Two neighboring phenylalanines and a pair of valines offer a binder a greasy foothold at this site, but close by lies a mixture of acidic, basic and polar groups. The chemical problem is to cover the nonpolar surface while giving those groups either a partner or access to water. The target is a chalcone isomerase domain-containing protein from Betaproteobacteria, and the binder is a helical minibinder of 82 residues.

Target sequence: MRQFNPVKRPLATLLLACAALAAWAQPLEVEGVKLEATTQLGAAKLQLNGAGLRTKVFFKVYVAGLYMPQKAASAAQLLAQKGARRVTITMLRNVDAESFANALNDGLRDNHTEAQFAAMKPQIDALNTNLKAVGEAKKGDVIHFEFVPDVGTQVTVNGQARGSVIAGEDFFTSVLRIWLGDKPVDGNLKKALIGS

Starting binder sequence: SEQEEAELLEVLEDVVLNFLDLMSDDPNQELVHEIGEALLAGARAGGEAGFLAAIARQPPRYRRTVERVTRRRMRSYRARKQ

Computed backbone of the complex, before any changes:
Amino acid sequence: MRQFNPVKRPLATLLLACAALAAWAQPLEVEGVKLEATTQLGAAKLQLNGAGLRTKVFFKVYVAGLYMPQKAASAAQLLAQKGARRVTITMLRNVDAESFANALNDGLRDNHTEAQFAAMKPQIDALNTNLKAVGEAKKGDVIHFEFVPDVGTQVTVNGQARGSVIAGEDFFTSVLRIWLGDKPVDGNLKKALIGS
Amino acid sequence: SEQEEAELLEVLEDVVLNFLDLMSDDPNQELVHEIGEALLAGARAGGEAGFLAAIARQPPRYRRTVERVTRRRMRSYRARKQ
Repeated sequence: MRQFNPVKRPLATLLLACAALAAWAQPLEVEGVKLEATTQLGAAKLQLNGAGLRTKVFFKVYVAGLYMPQKAASAAQLLAQKGARRVTITMLRNVDAESFANALNDGLRDNHTEAQFAAMKPQIDALNTNLKAVGEAKKGDVIHFEFVPDVGTQVTVNGQARGSVIAGEDFFTSVLRIWLGDKPVDGNLKKALIGS
Repeated sequence: SEQEEAELLEVLEDVVLNFLDLMSDDPNQELVHEIGEALLAGARAGGEAGFLAAIARQPPRYRRTVERVTRRRMRSYRARKQ
């Protein structure tokens, strides 16, 4: 019975490829928060690009995960992508509504010129209305900032939409700059979201 | 109770986080962070009494800010405990 054949070399190669895919397909865990390697958003299946911890001096505030159409290794490549996109936030502590909204608005202001910020004023006002509808961000809350093509930007808390959908694909790219821009809310978090 | 002590500590930690946010533009961030650490150490060692003692040791400029945030947060906390 002839069982020797060169198929063993292709099988070894396939096993190595499967091991590599399995390693990247595994859920990422940060501070006890599990993030799935993929998620469905509308018609799109998104890839987890990276995940990390938001800290404020001594405080662990939340875990963020960045879900993109394609994985990429730089902020520029990530910010150039279009289509469905999501930042998922799992709160590790309570943050009052004012502090949460101020952090996001500071991030928008810090990462855009005055002219760009002024041009987005209607969308920023809508985002702030949605953030008021979120209220206090409570420990354990899962908050999504996400864009769905032909729908817009929305905020959800534990699967429930808050406020209204905000039109404009480029506005969500501006929202991403809060975490991925040149003046990110947290530099270590930016590195973790990029995956490097 | 242990639950009430943990809840109070969480409130005092929220005060420190708010202080750090309010002082984010202060030119002496090293001192602001040292103050935050001292306040947390006081709260963890002696609860509310330890926290208040730590506040009293701070320079008047920073003390006023922490006291204002503390009053607001403790008012809300006490209202929930009625």

All structures and binding outcomes here are computed predictions, not measurements. Each variant is made from, and compared with, the best design so far, called the reference.

## Variant 1: S76R

S76R is expected to leave binding about as it is. Ser76, in binder helix 4, has no steady contact with the target, and the longer arginine only grazes target Glu136. Opposite charges that meet so lightly seem to add little, and the starting design remains the reference.

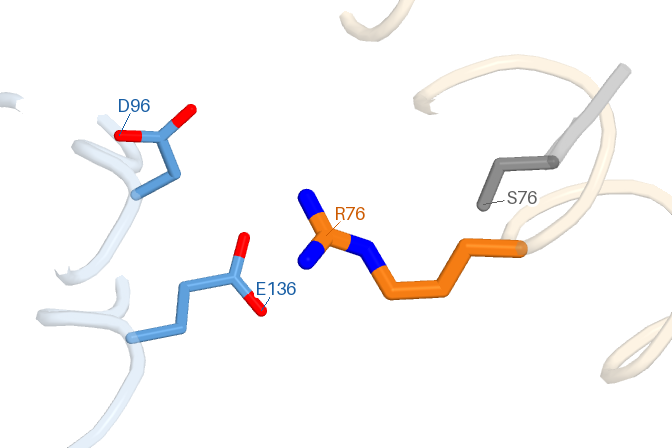
S76R beside target Asp96 and Glu136, with the old side chain in gray, the new one in orange and target residues in blue. Each close-up shows one of several predicted models, with close polar atoms joined by dashes; the description keeps to bonds found in a majority of the models.

## Variant 2: D21K

Judged against the reference, D21K confers greatly diminished predicted binding. Asp21, in binder helix 1, forms a salt bridge with target Lys56, whereas the lysine variant cannot be placed reliably on the target. The likely cause is that an attraction becomes a repulsion between positive charges. The change is dropped.

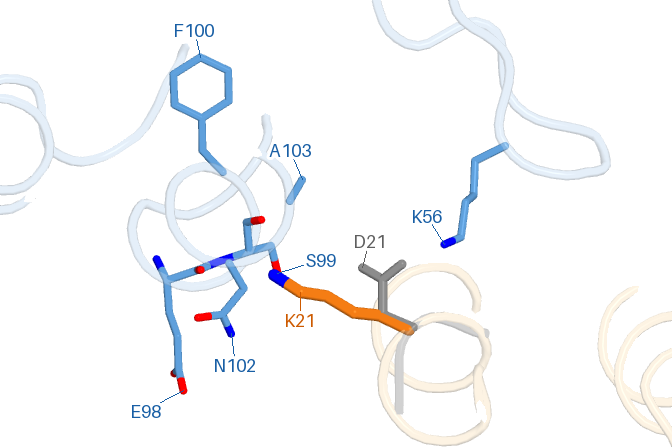
D21K laid onto the earlier design's pose, near target Lys56, Ser99 and Asn102.

## Variant 3: H33I

With H33I, the binder's modelled hold on the target is tighter. Both histidine and isoleucine at this helix 2 position rest against target Val57, but a wholly nonpolar side chain is probably the better match for valine. Binder Ser24 also gains a hydrogen bond to target Lys56. This variant becomes the reference.

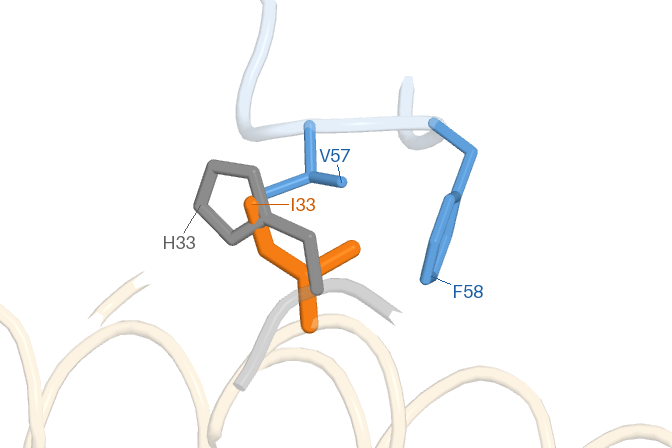
H33I with target Val57 and Phe58.

## Variant 4: L40A

L40A is expected to weaken binding sharply. Leu40, in binder helix 2, lies against target Phe58 and Phe59, which alanine's methyl group hardly reaches. Binder Leu20 also loses contact with Phe58, and binder Asp14 and Asn18 lose hydrogen bonds to target Asn94 and Ser99, respectively. Such scattered losses suggest that Leu40 helps seat the whole binder, and it stays.

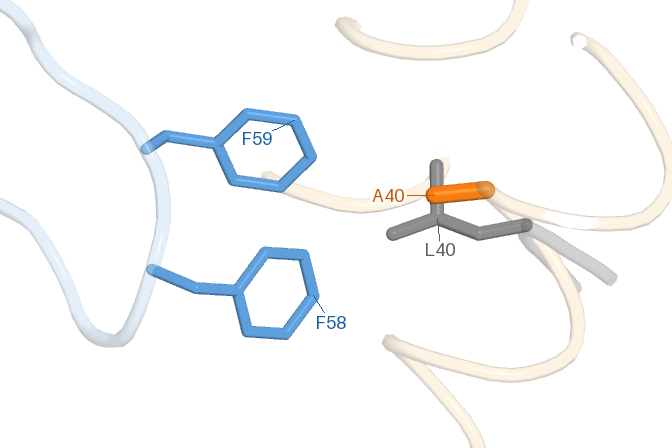
L40A with target Phe58 and Phe59.

## Variant 5: L40F

Relative to the reference, L40F confers diminished predicted binding. Phenylalanine meets target Phe58 and Phe59 as leucine does, but binder Leu20 loses its contact with Phe58. The larger, rigid ring may disturb the fit of its neighbors, so the change is set aside.

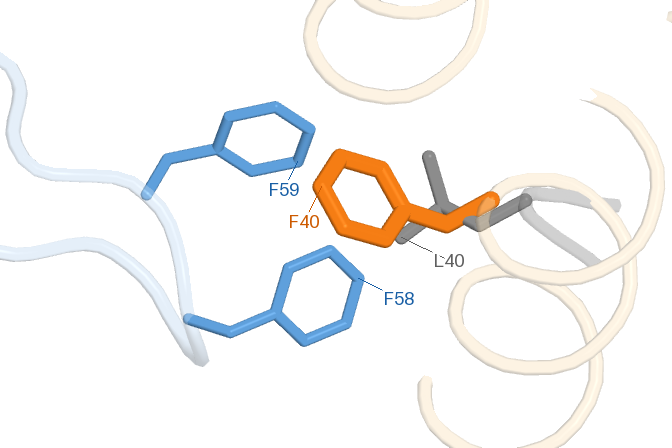
L40F beside target Phe58 and Phe59.

## Variant 6: E10V

E10V makes the computed hold on the target much looser. Glu10, in binder helix 1, has a salt bridge with target Lys139 and a backbone hydrogen bond to target Arg93. With valine, no dependable bound arrangement emerges. Losing the charge pair may be responsible, as may valine's poorer fit to a helix. Glu10 stays.

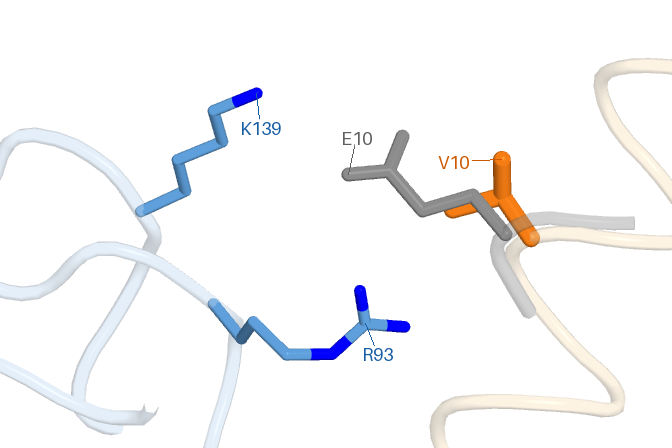
E10V with target Arg93 and Lys139.

## Variant 7: L40I

L40I is expected to weaken binding. Isoleucine still contacts target Phe58 and Phe59, but binder Asp14 loses its hydrogen bond to target Asn94. Isoleucine has leucine's size and branches closer to the backbone. Together with the alanine and phenylalanine variants, this suggests that the position needs leucine's shape as well as its greasiness. The reference is unchanged.

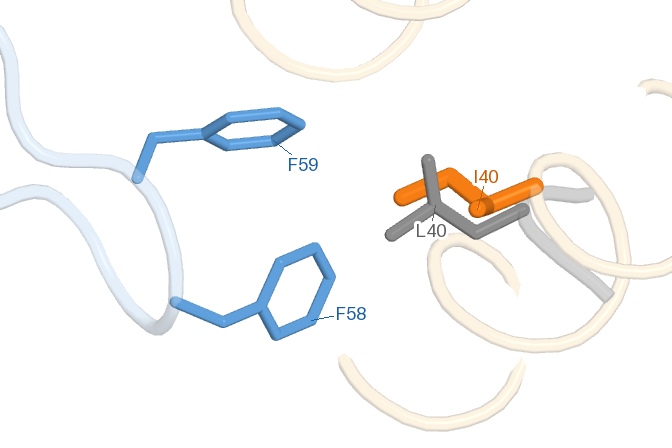
L40I next to target Phe58 and Phe59.

## Variant 8: N18E

Compared with the reference, N18E confers far weaker predicted binding. Asn18, in binder helix 1, hydrogen-bonds to target Ser99, while the glutamate variant's position on the target is uncertain. Glutamate is longer, lacks the amide's hydrogen-bond donor and would bring negative charge near target Asp96, any of which could hurt. Asn18 is retained.

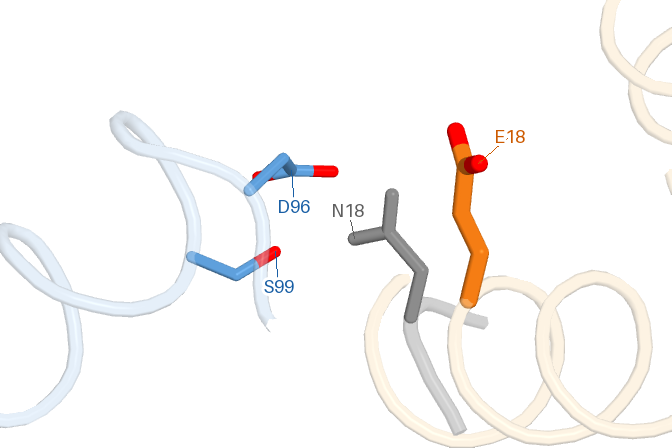
N18E with target Asp96 and Ser99.

## Variant 9: G36A

With G36A, the modelled hold is tighter. Glycine and alanine at this helix 2 position both only brush target Phe58, so the contacts do not explain the gain. Alanine favors helices more than glycine does and may steady this part of the binder. G36A joins H33I in the reference.

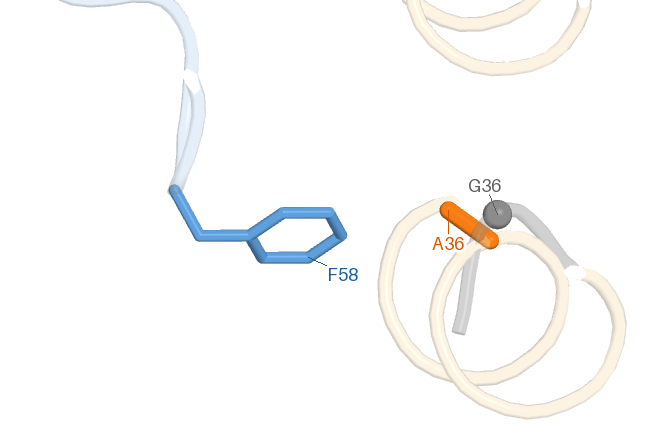
G36A beside target Phe58.

## Variant 10: D21L

D21L is expected to improve binding greatly. The aspartate's salt bridge with target Lys56 gives way to a leucine that nestles against target Lys56, Val95 and Ser99, with a backbone hydrogen bond to target Asn102. Binder Asn18 gains contact with Val95 and hydrogen bonds to the backbone of target Asn94 and Asp96, although binder Leu20 loses target Phe58.

A salt bridge must repay the cost of taking its charges partly out of water. Here a nonpolar side chain appears to be the better bargain, and it may let helix 1 settle more snugly. D21L is carried forward.

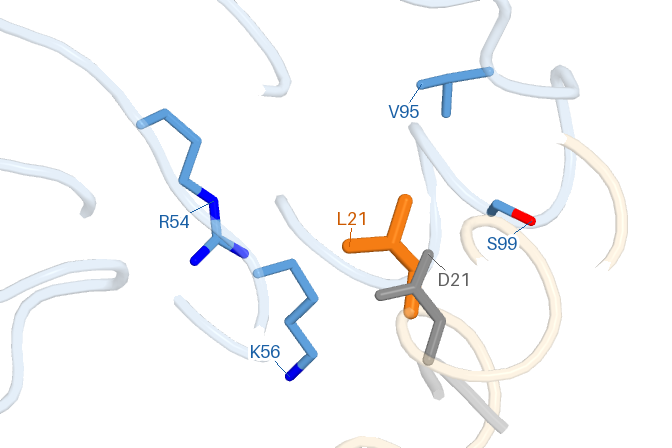
D21L among target Arg54, Lys56, Val95 and Ser99.

## Variant 11: R72N

Judged against the new reference, R72N confers essentially no change in predicted binding. Arg72, in binder helix 4, forms salt bridges with target Asp96 and Glu98, whereas asparagine only skims Asp96. Binder Ser76 gains a hydrogen bond to target Glu136, which may compensate, or the bridges may simply be worth little. The reference keeps Arg72.

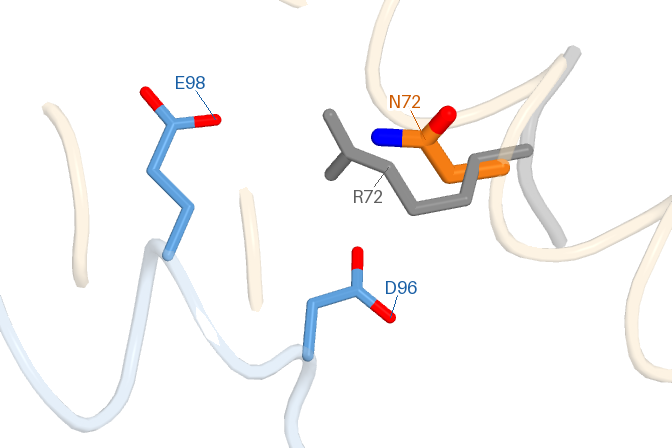
R72N with target Asp96 and Glu98.

## Variant 12: L21V

L21V leaves the computed hold neither tighter nor looser. Of leucine's contacts with target Lys56, Val95, Ser99 and Asn102, valine keeps only Ser99. Since both nonpolar residues do well where aspartate and lysine fare worse, the absence of charge may matter more than the extent of contact. Leu21 stays.

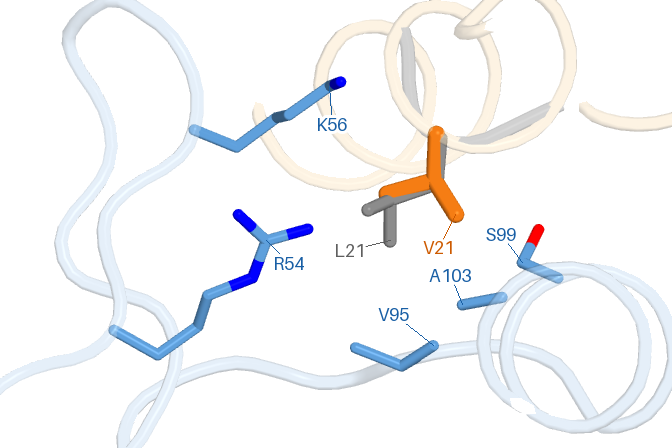
L21V among target Lys56, Val95, Ser99 and Ala103.

## Variant 13: L17F

L17F is expected to weaken binding severely. Leu17, in binder helix 1, fits among target Lys56, Phe59, Val61 and Arg93, and phenylalanine trades Lys56 for target Val95. Meanwhile, binder Glu13 loses its Phe59 contact and Arg93 salt bridge, and binder Asp14 loses its hydrogen bond to target Asn94. The ring is probably too bulky and displaces this stretch of helix. The change is dropped.

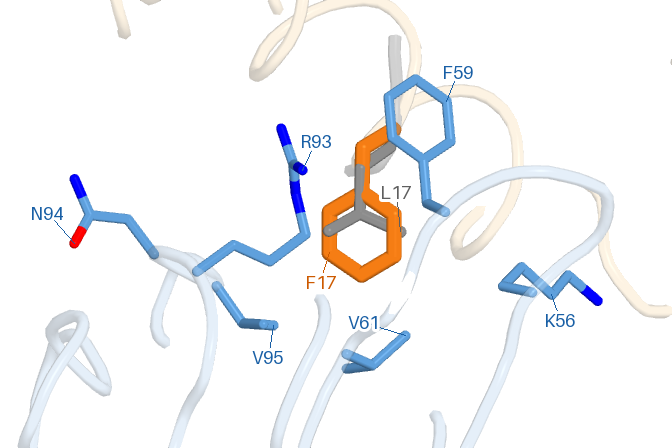
L17F among target Lys56, Phe59, Val61, Arg93, Asn94 and Val95.

## Variant 14: S24H

Against the reference, S24H confers no real change in predicted binding. Ser24, in a binder loop, lightly touches target Lys56 and Asp106. Histidine leans on Asp106 and hydrogen-bonds to target Asp110, but these contacts may merely replace equally good ones with water. Ser24 is kept.

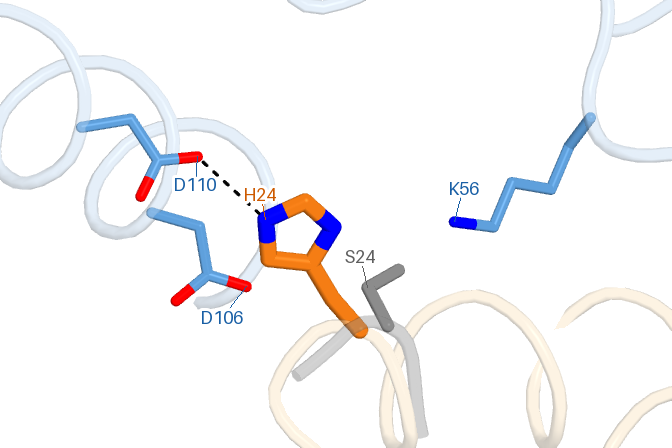
S24H with target Lys56, Asp106 and Asp110.

## Variant 15: E13L

With E13L, the modelled hold stays about the same. Leucine at this helix 1 position preserves glutamate's contact with target Phe59 but gives up its salt bridge with target Arg93. Binder Glu10 switches from target Lys139 to Arg93, which may cushion the loss. The reference keeps Glu13.

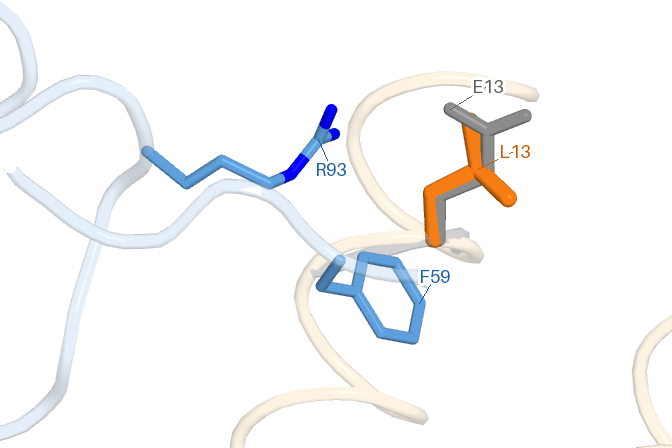
E13L with target Phe59 and Arg93.

## Variant 16: V16Y

V16Y is expected to weaken binding. Val16, in binder helix 1, touches target Phe59, and tyrosine reaches target Phe58 as well. However, binder Leu20 loses Phe59, and binder Glu37 and Leu40 lose Phe58. The large ring seems to crowd them out, at a cost not repaid by new hydrogen bonds from binder Ser24 and Ser76 to target Asn102 and Glu136, respectively. Val16 stays.

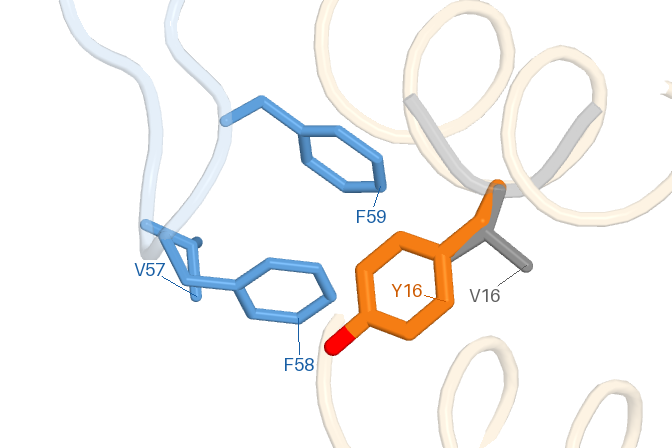
V16Y beside target Val57, Phe58 and Phe59.

## Variant 17: E37I

Relative to the reference, E37I confers no appreciable change in predicted binding. Both side chains lie against target Phe58 from binder helix 2. Glutamate's carbon stem may already supply the nonpolar contact available here, and the change is not adopted.

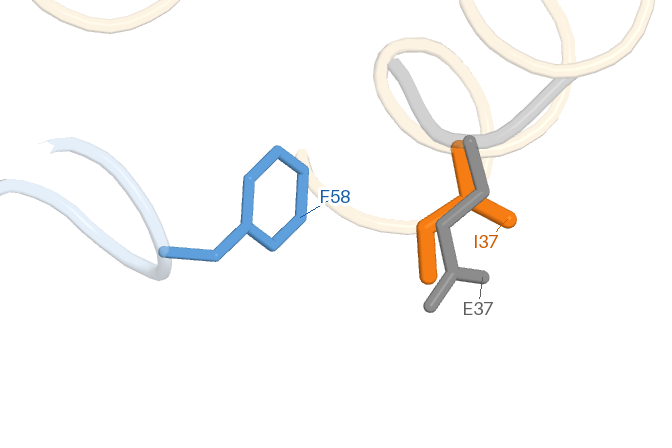
E37I beside target Phe58.

## What this target wants

The best design overall carries D21L+H33I+G36A. It is predicted to bind far better than the starting design, and its interface is modelled with confidence.

Final binder sequence: SEQEEAELLEVLEDVVLNFLLLMSDDPNQELVIEIAEALLAGARAGGEAGFLAAIARQPPRYRRTVERVTRRRMRSYRARKQ

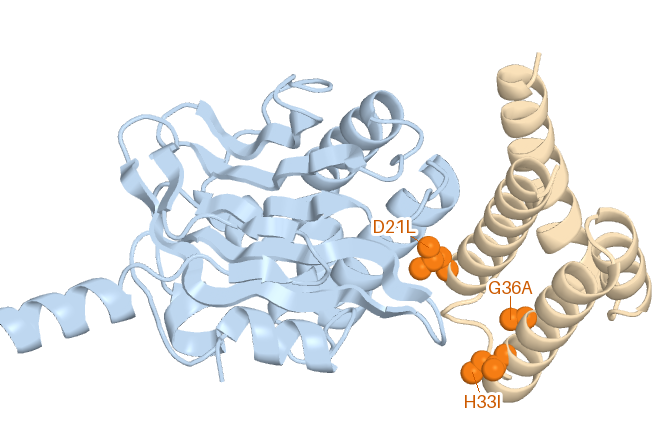
The whole final complex, with the target in pale blue, the binder in pale orange and the side chains that differ from the start as orange spheres.

The predictions favor closely fitted aliphatic side chains over the target's Val57, Phe58, Phe59 and Val61. On the binder, that means leucine at positions 17 and 40, valine at 16 and isoleucine at 33, alongside Leu20, which is not varied here. Alanine is preferred to glycine at 36. Larger aromatic rings at 16, 17 or 40 are disfavored even though the target surface is itself aromatic, as is a smaller or differently branched side chain at 40.

Near target Lys56, Val95 and Ser99, the predictions favor leucine or valine at binder position 21 over a charged residue, especially lysine. The polar binder residues to preserve are Asn18, which hydrogen-bonds to target Ser99 and the nearby loop backbone, and Glu10, which pairs with target Lys139. Binder positions 13, 24, 37, 72 and 76 each tolerate the one change tried, so a contact gained or lost there need not alter predicted binding.